Minibinder variants against a putative pre-16S rRNA nuclease

The starting design was a 64-residue minibinder that rested its third and fourth helices against a putative pre-16S rRNA nuclease from Alcaligenaceae. All structures and binding outcomes here were computed rather than measured.

Target sequence: MKEIRYLAFDFGLKKIGVAVGDSLLRHARPLSTLISETKQRRFEQVEAILNEWQPDQVIVGLPLTLDGEEQAASMHARRFANQLHGRYGLEVILVEEQNSSMEAQQLIRHLKQVDARQARRFSDEDDAVAAAIILQRHLDGLTS

Starting design: PDPAWLARFSPEDQRELRRALRRAERRGRTNPDAHDSVERANRNARYYSAQDLLTKLQQIAQSQ

Modelled complex:
């Protein structure tokens, strides 16, 4: 069975959460949060991560409202996915998601109660944890 | 010859990781997907814990 390596992006205009995973370990890990003030700087940082990890597939979260409807953030995520495909030729999968930022904050609060050392590592990484939640949902949906 | 990343781990973990790496490399001699997975594991080893890397190498060694 061929290993499939994933990067996942929780896209935002100011911050992009990044997570990594693969089909062998079948668990997602937060990787980093990209912060950039310009579009050029944004894609320099994205390109560096893509070169480092050389993923086979890329996940981009599609943030829906609680009613399941698209919103402005959804349009930005779709544009980002199209730019990844156009610039780098990557297979990009949009994964519909709700509440991933809320779930990330809840996970970080839980870690603070049970493991202060780990909680400190993730306290400024809400976006990276959200990306990991999105990727983990995709990994959990894969057949063995 | 041991890869440079192995020195990052405890002597006990080095022993287990070395064994798993040798098995994965052996599998990679006859399986191109396993070979590619070993190369990826070596490239990104610094990002994995000893336990995750051991699990990954064992999965590669057992791959079909």
């Amino acid at each position: 069975m061929k290993e499939i390596r994933y990067l996942a992006f929780d896209f935002g205009l100011k911050k992009i959460g990044v997570a990594v995973g693969d089909s062998l370990l079948r668990h997602a890990r937060p990787l980093s949060t990209l912060i950039s003030e310009t579009k050029q700087r944004r894609f320099e940082q994205v390109e560096a991560i893509l070169n480092e990890w050389q993923p086979d597939q890329v996940i981009v979260g599609l943030p829906l409202t609680l009613d399941g409807e698209e919103q402005a953030a959804s349009m930005h995520a779709r544009r980002f996915a199209n730019q990844l495909h156009g610039r780098y030729g990557l297979e990009v999968i949009l994964v519909e998601e709700q509440n991933s930022s809320m779930e990330a904050q809840q996970l970080i609060r839980h870690l603070k109660q049970v493991d202060a050392r780990q909680a400190r590592r993730f306290s400024d990484e809400d976006d990276a944890v959200a990306a990991a939640i999105i990727l983990q949902r995709h990994l959990d949906g894969l057949t063995s | 010859p041991d890869p440079a990343w192995l020195a990052r781990f405890s002597p006990e973990d080095q022993r287990e990781l070395r064994r798993a790496l040798r098995r994965a490399e052996r599998r990679g001699r006859t399986n191109p997907d396993a070979h590619d997975s070993v190369e990826r594991a070596n490239r990104n080893a610094r990002y994995y814990s000893a336990q995750d890397l051991l699990t990954k190498l064992q999965q590669i060694a057992q791959s079909q």

Binder helix 3 ran past target K2, E3 and R5 and the stretch from target E52 to D56, while helix 4 covered the target loop bearing L24 and L25. Each variant was made from, and compared with, the best binder so far, called the incumbent. Mutated positions always belong to the binder.

The first variant combined S to W at position 49 with D to E at position 52. Loop residue S49 had no lasting target contact, and D52 in helix 4 lay against target L25. The variant was predicted to perform worse than the incumbent and was dropped. It could not be placed reliably on the target, and neither mutation could be singled out.

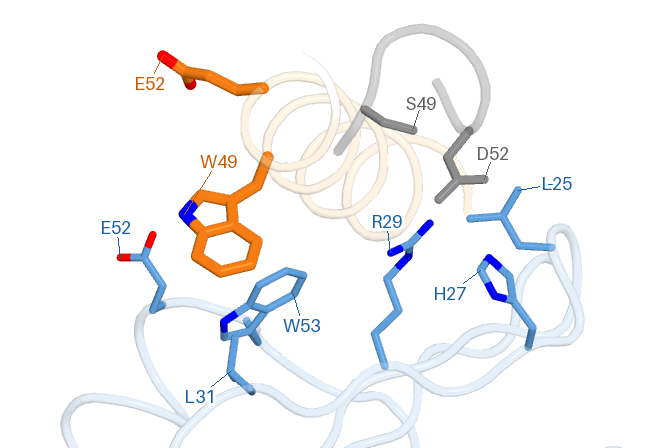
S to W at position 49 and D to E at position 52, overlaid on the earlier pose near target L25, R29 and W53, with old side chains gray, new ones orange and target residues blue. These views use one predicted model apiece and draw its polar contacts as dashes; the discussion ignores those that don't recur across predictions.

Next came S to F at position 63, in the binder's tail, where serine made no consistent contact. Computationally, this binder bound far more favorably than the incumbent and replaced it. F63 packed against target K2 and L24, probably covering exposed nonpolar surface. Binder R43 also moved its hydrogen bonding from target Q54 to the backbone of target N51 and E52.

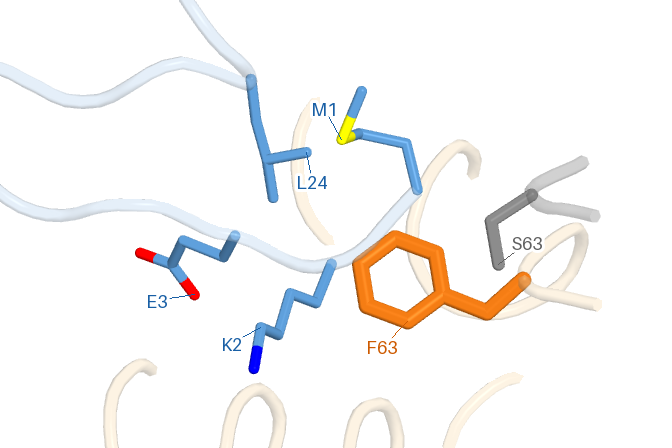
S to F at position 63, with target M1, K2, E3 and L24.

Q to K at position 59 changed a helix 4 residue that touched target L24 and hydrogen-bonded to its backbone. Set against the incumbent, the variant was predicted to bind tighter, and it was carried forward. Lysine made the same contacts, so these did not explain the gain.

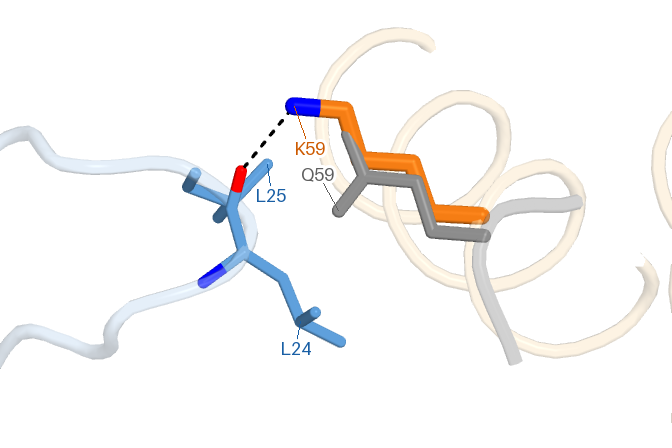
Q to K at position 59, with target L24 and L25.

D to E at position 52 was then paired with K to M at position 56. Both original residues touched target L25, and K56 formed salt bridges with target E3 and D22 near the like-charged target R5. Grafting the pair onto the incumbent left its modelled grip about the same, so neither was kept. Both still touched L25, and the glutamate bridged to target R29, perhaps offsetting the bridges that methionine gave up.

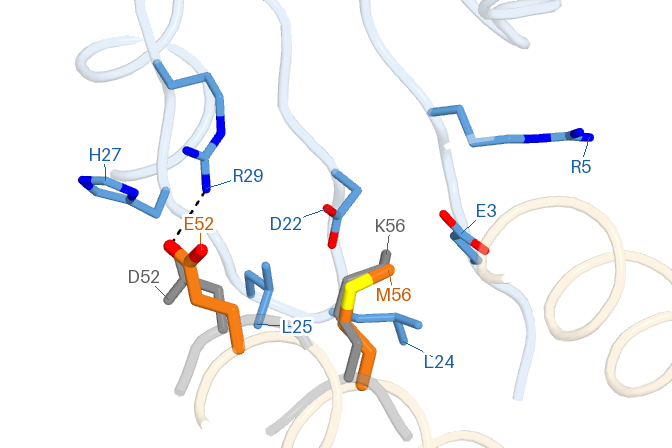
D to E at position 52 and K to M at position 56, with target E3, D22, L25 and R29.

Another variant carried D to V at position 33 and K to F at position 59. D33 in helix 3 rested on target K2, and K59 held target L24. According to the prediction, it bound far worse than the incumbent. Both new residues kept their packing partners, but phenylalanine could not hydrogen-bond to the L24 backbone. Binder I60 also left L24, and binder Y47 lost its backbone hydrogen bond to target R29. Either mutation could have been responsible.

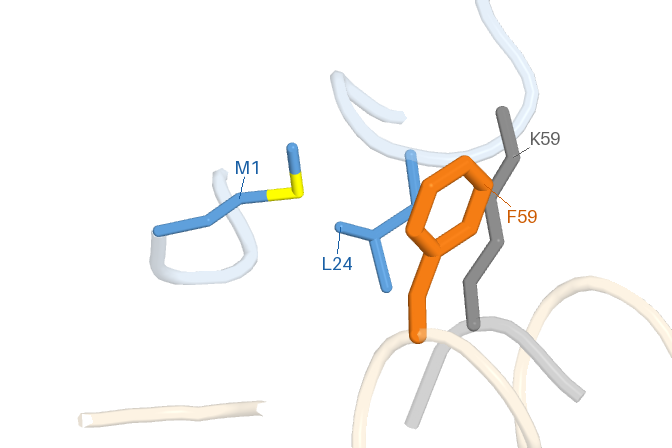
K to F at position 59, with target M1 and L24.

D to N at position 52 swapped the acid lying on target L25 for a similarly sized amide. Against the target, this variant was predicted to perform far worse than the incumbent. Asparagine still touched L25, although binder Y47 came off target L31. A negative charge may matter here, given the nearby target R29.

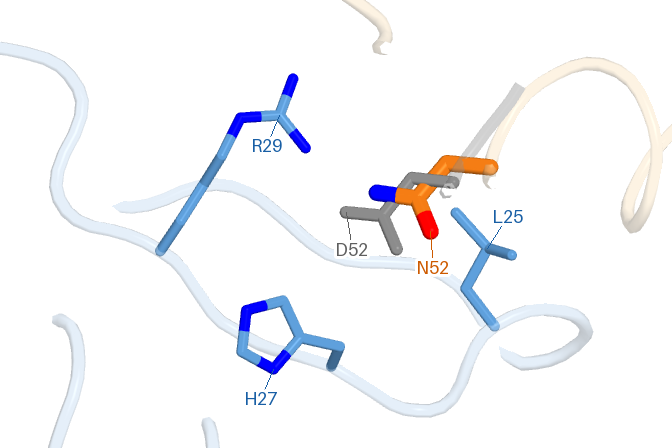
D to N at position 52, with target L25, H27 and R29.

E to R at position 12 came together with D to E at position 52. E12 in helix 2 had no regular target partner, while D52 touched target L25. Computationally, this binder bound far less favorably than the incumbent. The new glutamate bridged to target R29, but binder I60 lost target L24 and binder F63 lost target K2. R12 found no partner either, so any effect it had was presumably indirect.

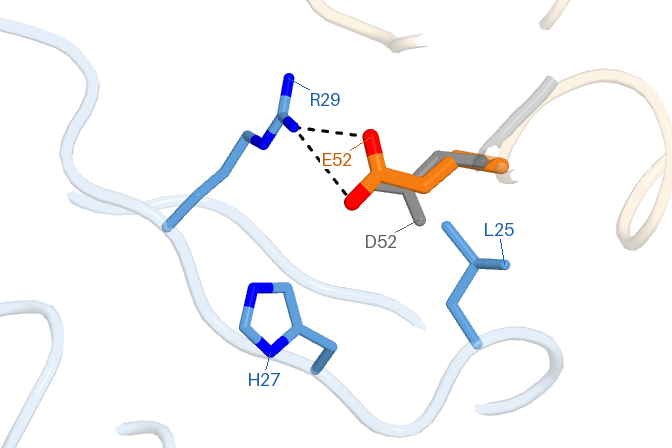
D to E at position 52, with target L25, H27 and R29.

F to I at position 63 replaced the ring lying against target M1, K2 and L24. Versus the incumbent, the variant was expected to bind more weakly. Isoleucine only grazed M1, and binder I60 lost L24, suggesting that a shorter, branched side chain could not span this patch.

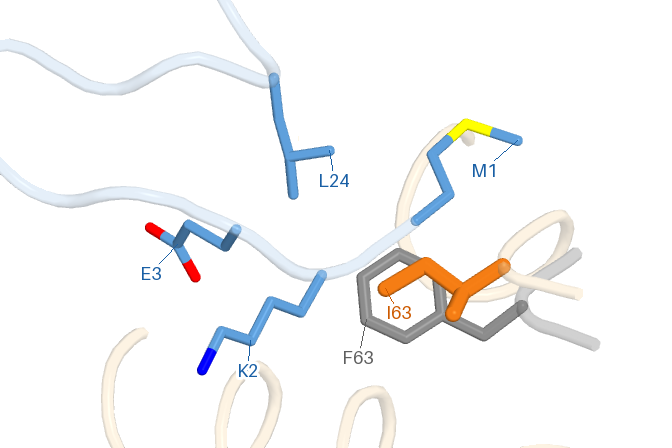
F to I at position 63, with target M1, K2, E3 and L24.

Y to V at position 47 altered a helix 3 residue that contacted target L31, E52 and W53, hydrogen-bonding to that glutamate and, through its backbone, to target R29. Grafting it onto the incumbent greatly loosened the predicted grip. No dependable bound arrangement emerged, plausibly because valine offered neither the ring's broad surface nor its hydroxyl.

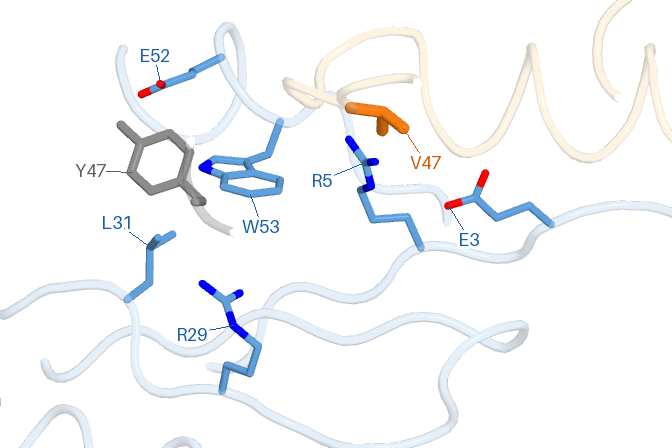
Y to V at position 47, overlaid on the earlier pose near target R29, L31, E52 and W53.

D to K at position 36 was combined with D to E at position 52. D36 in helix 3 had no stable contact, and D52 lay on target L25. According to the prediction, this variant bound better, and it became the incumbent. K36 formed a salt bridge with target D56, and binder E52 with target R29. Target E3 gained a bridge to binder R40 and contact with binder F63. Better charge matching probably helped, though neither mutation was tested alone.

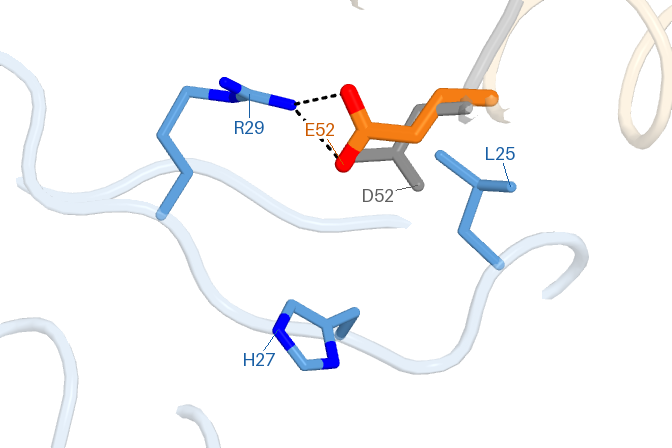
D to E at position 52, shown beside target L25, H27 and R29.

N to Q at position 44 lengthened a helix 3 amide that sat on target W53 and hydrogen-bonded to target R5 and the target E52 backbone. The variant's predicted performance was on par with the incumbent, which stayed. Glutamine preserved those contacts, apparently accommodating the extra length, although binder Y48 slipped off W53.

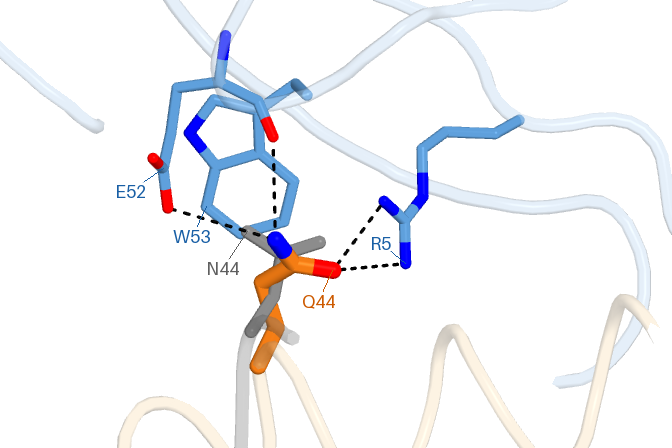
N to Q at position 44, with target R5, E52 and W53.

D to E at position 33 extended the acid resting on target K2. Computationally, this binder bound comparably to the incumbent and was not kept. Glutamate offered the same charge and contact, which likely explained the tie.

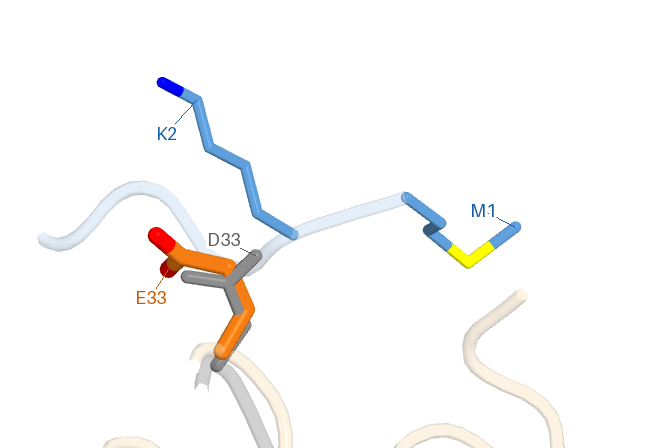
D to E at position 33, with target M1 and K2.

K to I at position 56 replaced the lysine that touched target L25 and bridged to target E3 and D22. Variant and incumbent were predicted to bind about equally, so lysine remained. Isoleucine kept only the L25 contact. As with methionine, relief of repulsion from target R5 may have helped balance the lost bridges.

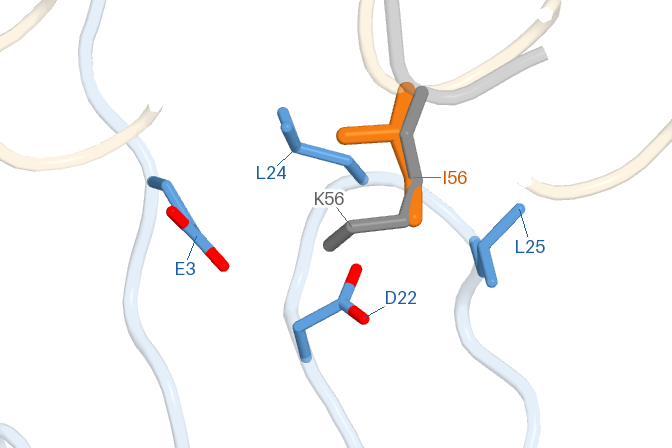
K to I at position 56, with target E3, D22, L24 and L25.

A to N at position 41 changed a helix 3 residue with no persistent target contact. Introducing it into the incumbent sharply loosened the computed grip. The variant had no reliable placement, so contacts offered no explanation. A larger, polar side chain may have disturbed the binder's own packing.

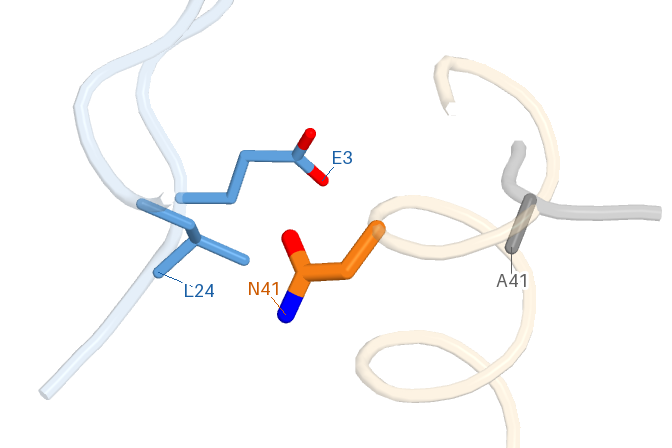
A to N at position 41, overlaid on the earlier pose near target E3 and L24.

R to N at position 40 replaced a helix 3 arginine that bridged to target E3 and D56, hydrogen-bonded to the target Q54 backbone and pressed against target R5. According to the prediction, the variant bound much like the incumbent, which was retained. Asparagine hydrogen-bonded to E3 and touched R5 without charge repulsion, possibly compensating for the missing bridges.

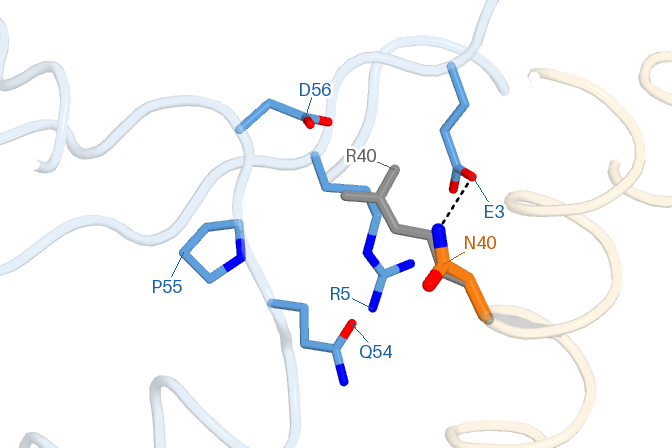
R to N at position 40, with target E3, R5, Q54 and D56.

Q to F at position 64 changed the terminal residue, which only brushed target M1. The variant was predicted to perform on par with the incumbent and was not adopted. F64 lay against target M1, K2, E3 and L24, but binder F63 lost K2 and E3, and binder I60 lost L24. The neighboring rings seemed to compete for one patch.

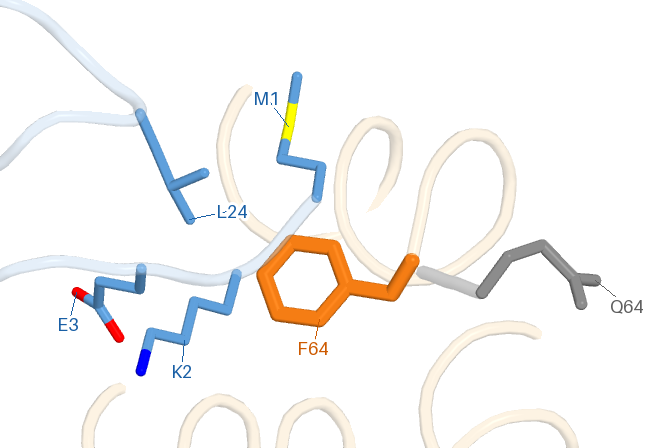
Q to F at position 64, with target M1, K2, E3 and L24.

The best design overall carried D to K at position 36, D to E at position 52, Q to K at position 59 and S to F at position 63. It was predicted to bind far better than the start, with a confidently modelled interface.

Final design: PDPAWLARFSPEDQRELRRALRRAERRGRTNPDAHKSVERANRNARYYSAQELLTKLQKIAQFQ

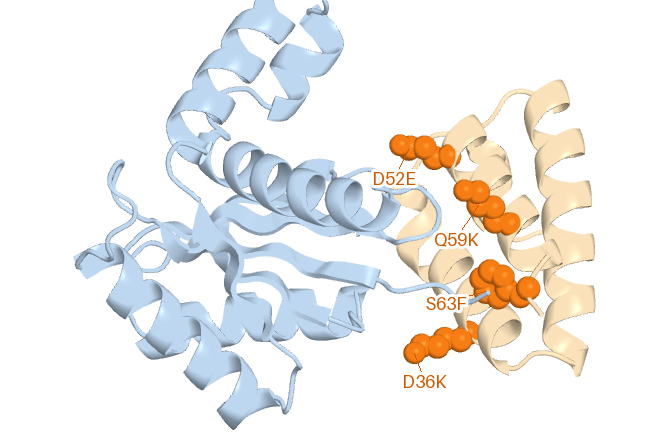
The final complex, with the target pale blue, the binder pale orange and side chains that differ from the start as orange spheres.

Overall, the predictions favored aromatic anchors on the binder: tyrosine at 47 against target L31, E52 and W53, and phenylalanine at 63 across the target's N-terminus and L24. Around them, they favored lysine at 59 beside the target L24 backbone, an acid at 52 near target R29, and lysine at 36 facing target D56, at least alongside glutamate at 52. Binder positions 33, 40, 44 and 56 each tolerated an alternative, even where salt bridges were lost, and another ring at 64 added no clear benefit. The predictions argued against smaller branched residues at either anchor, a neutral amide at 52 and asparagine in place of the small alanine at 41. Tryptophan at 49, arginine at 12, valine at 33 and phenylalanine at 59 appeared only in unfavorable pairs, so their individual costs remained uncertain.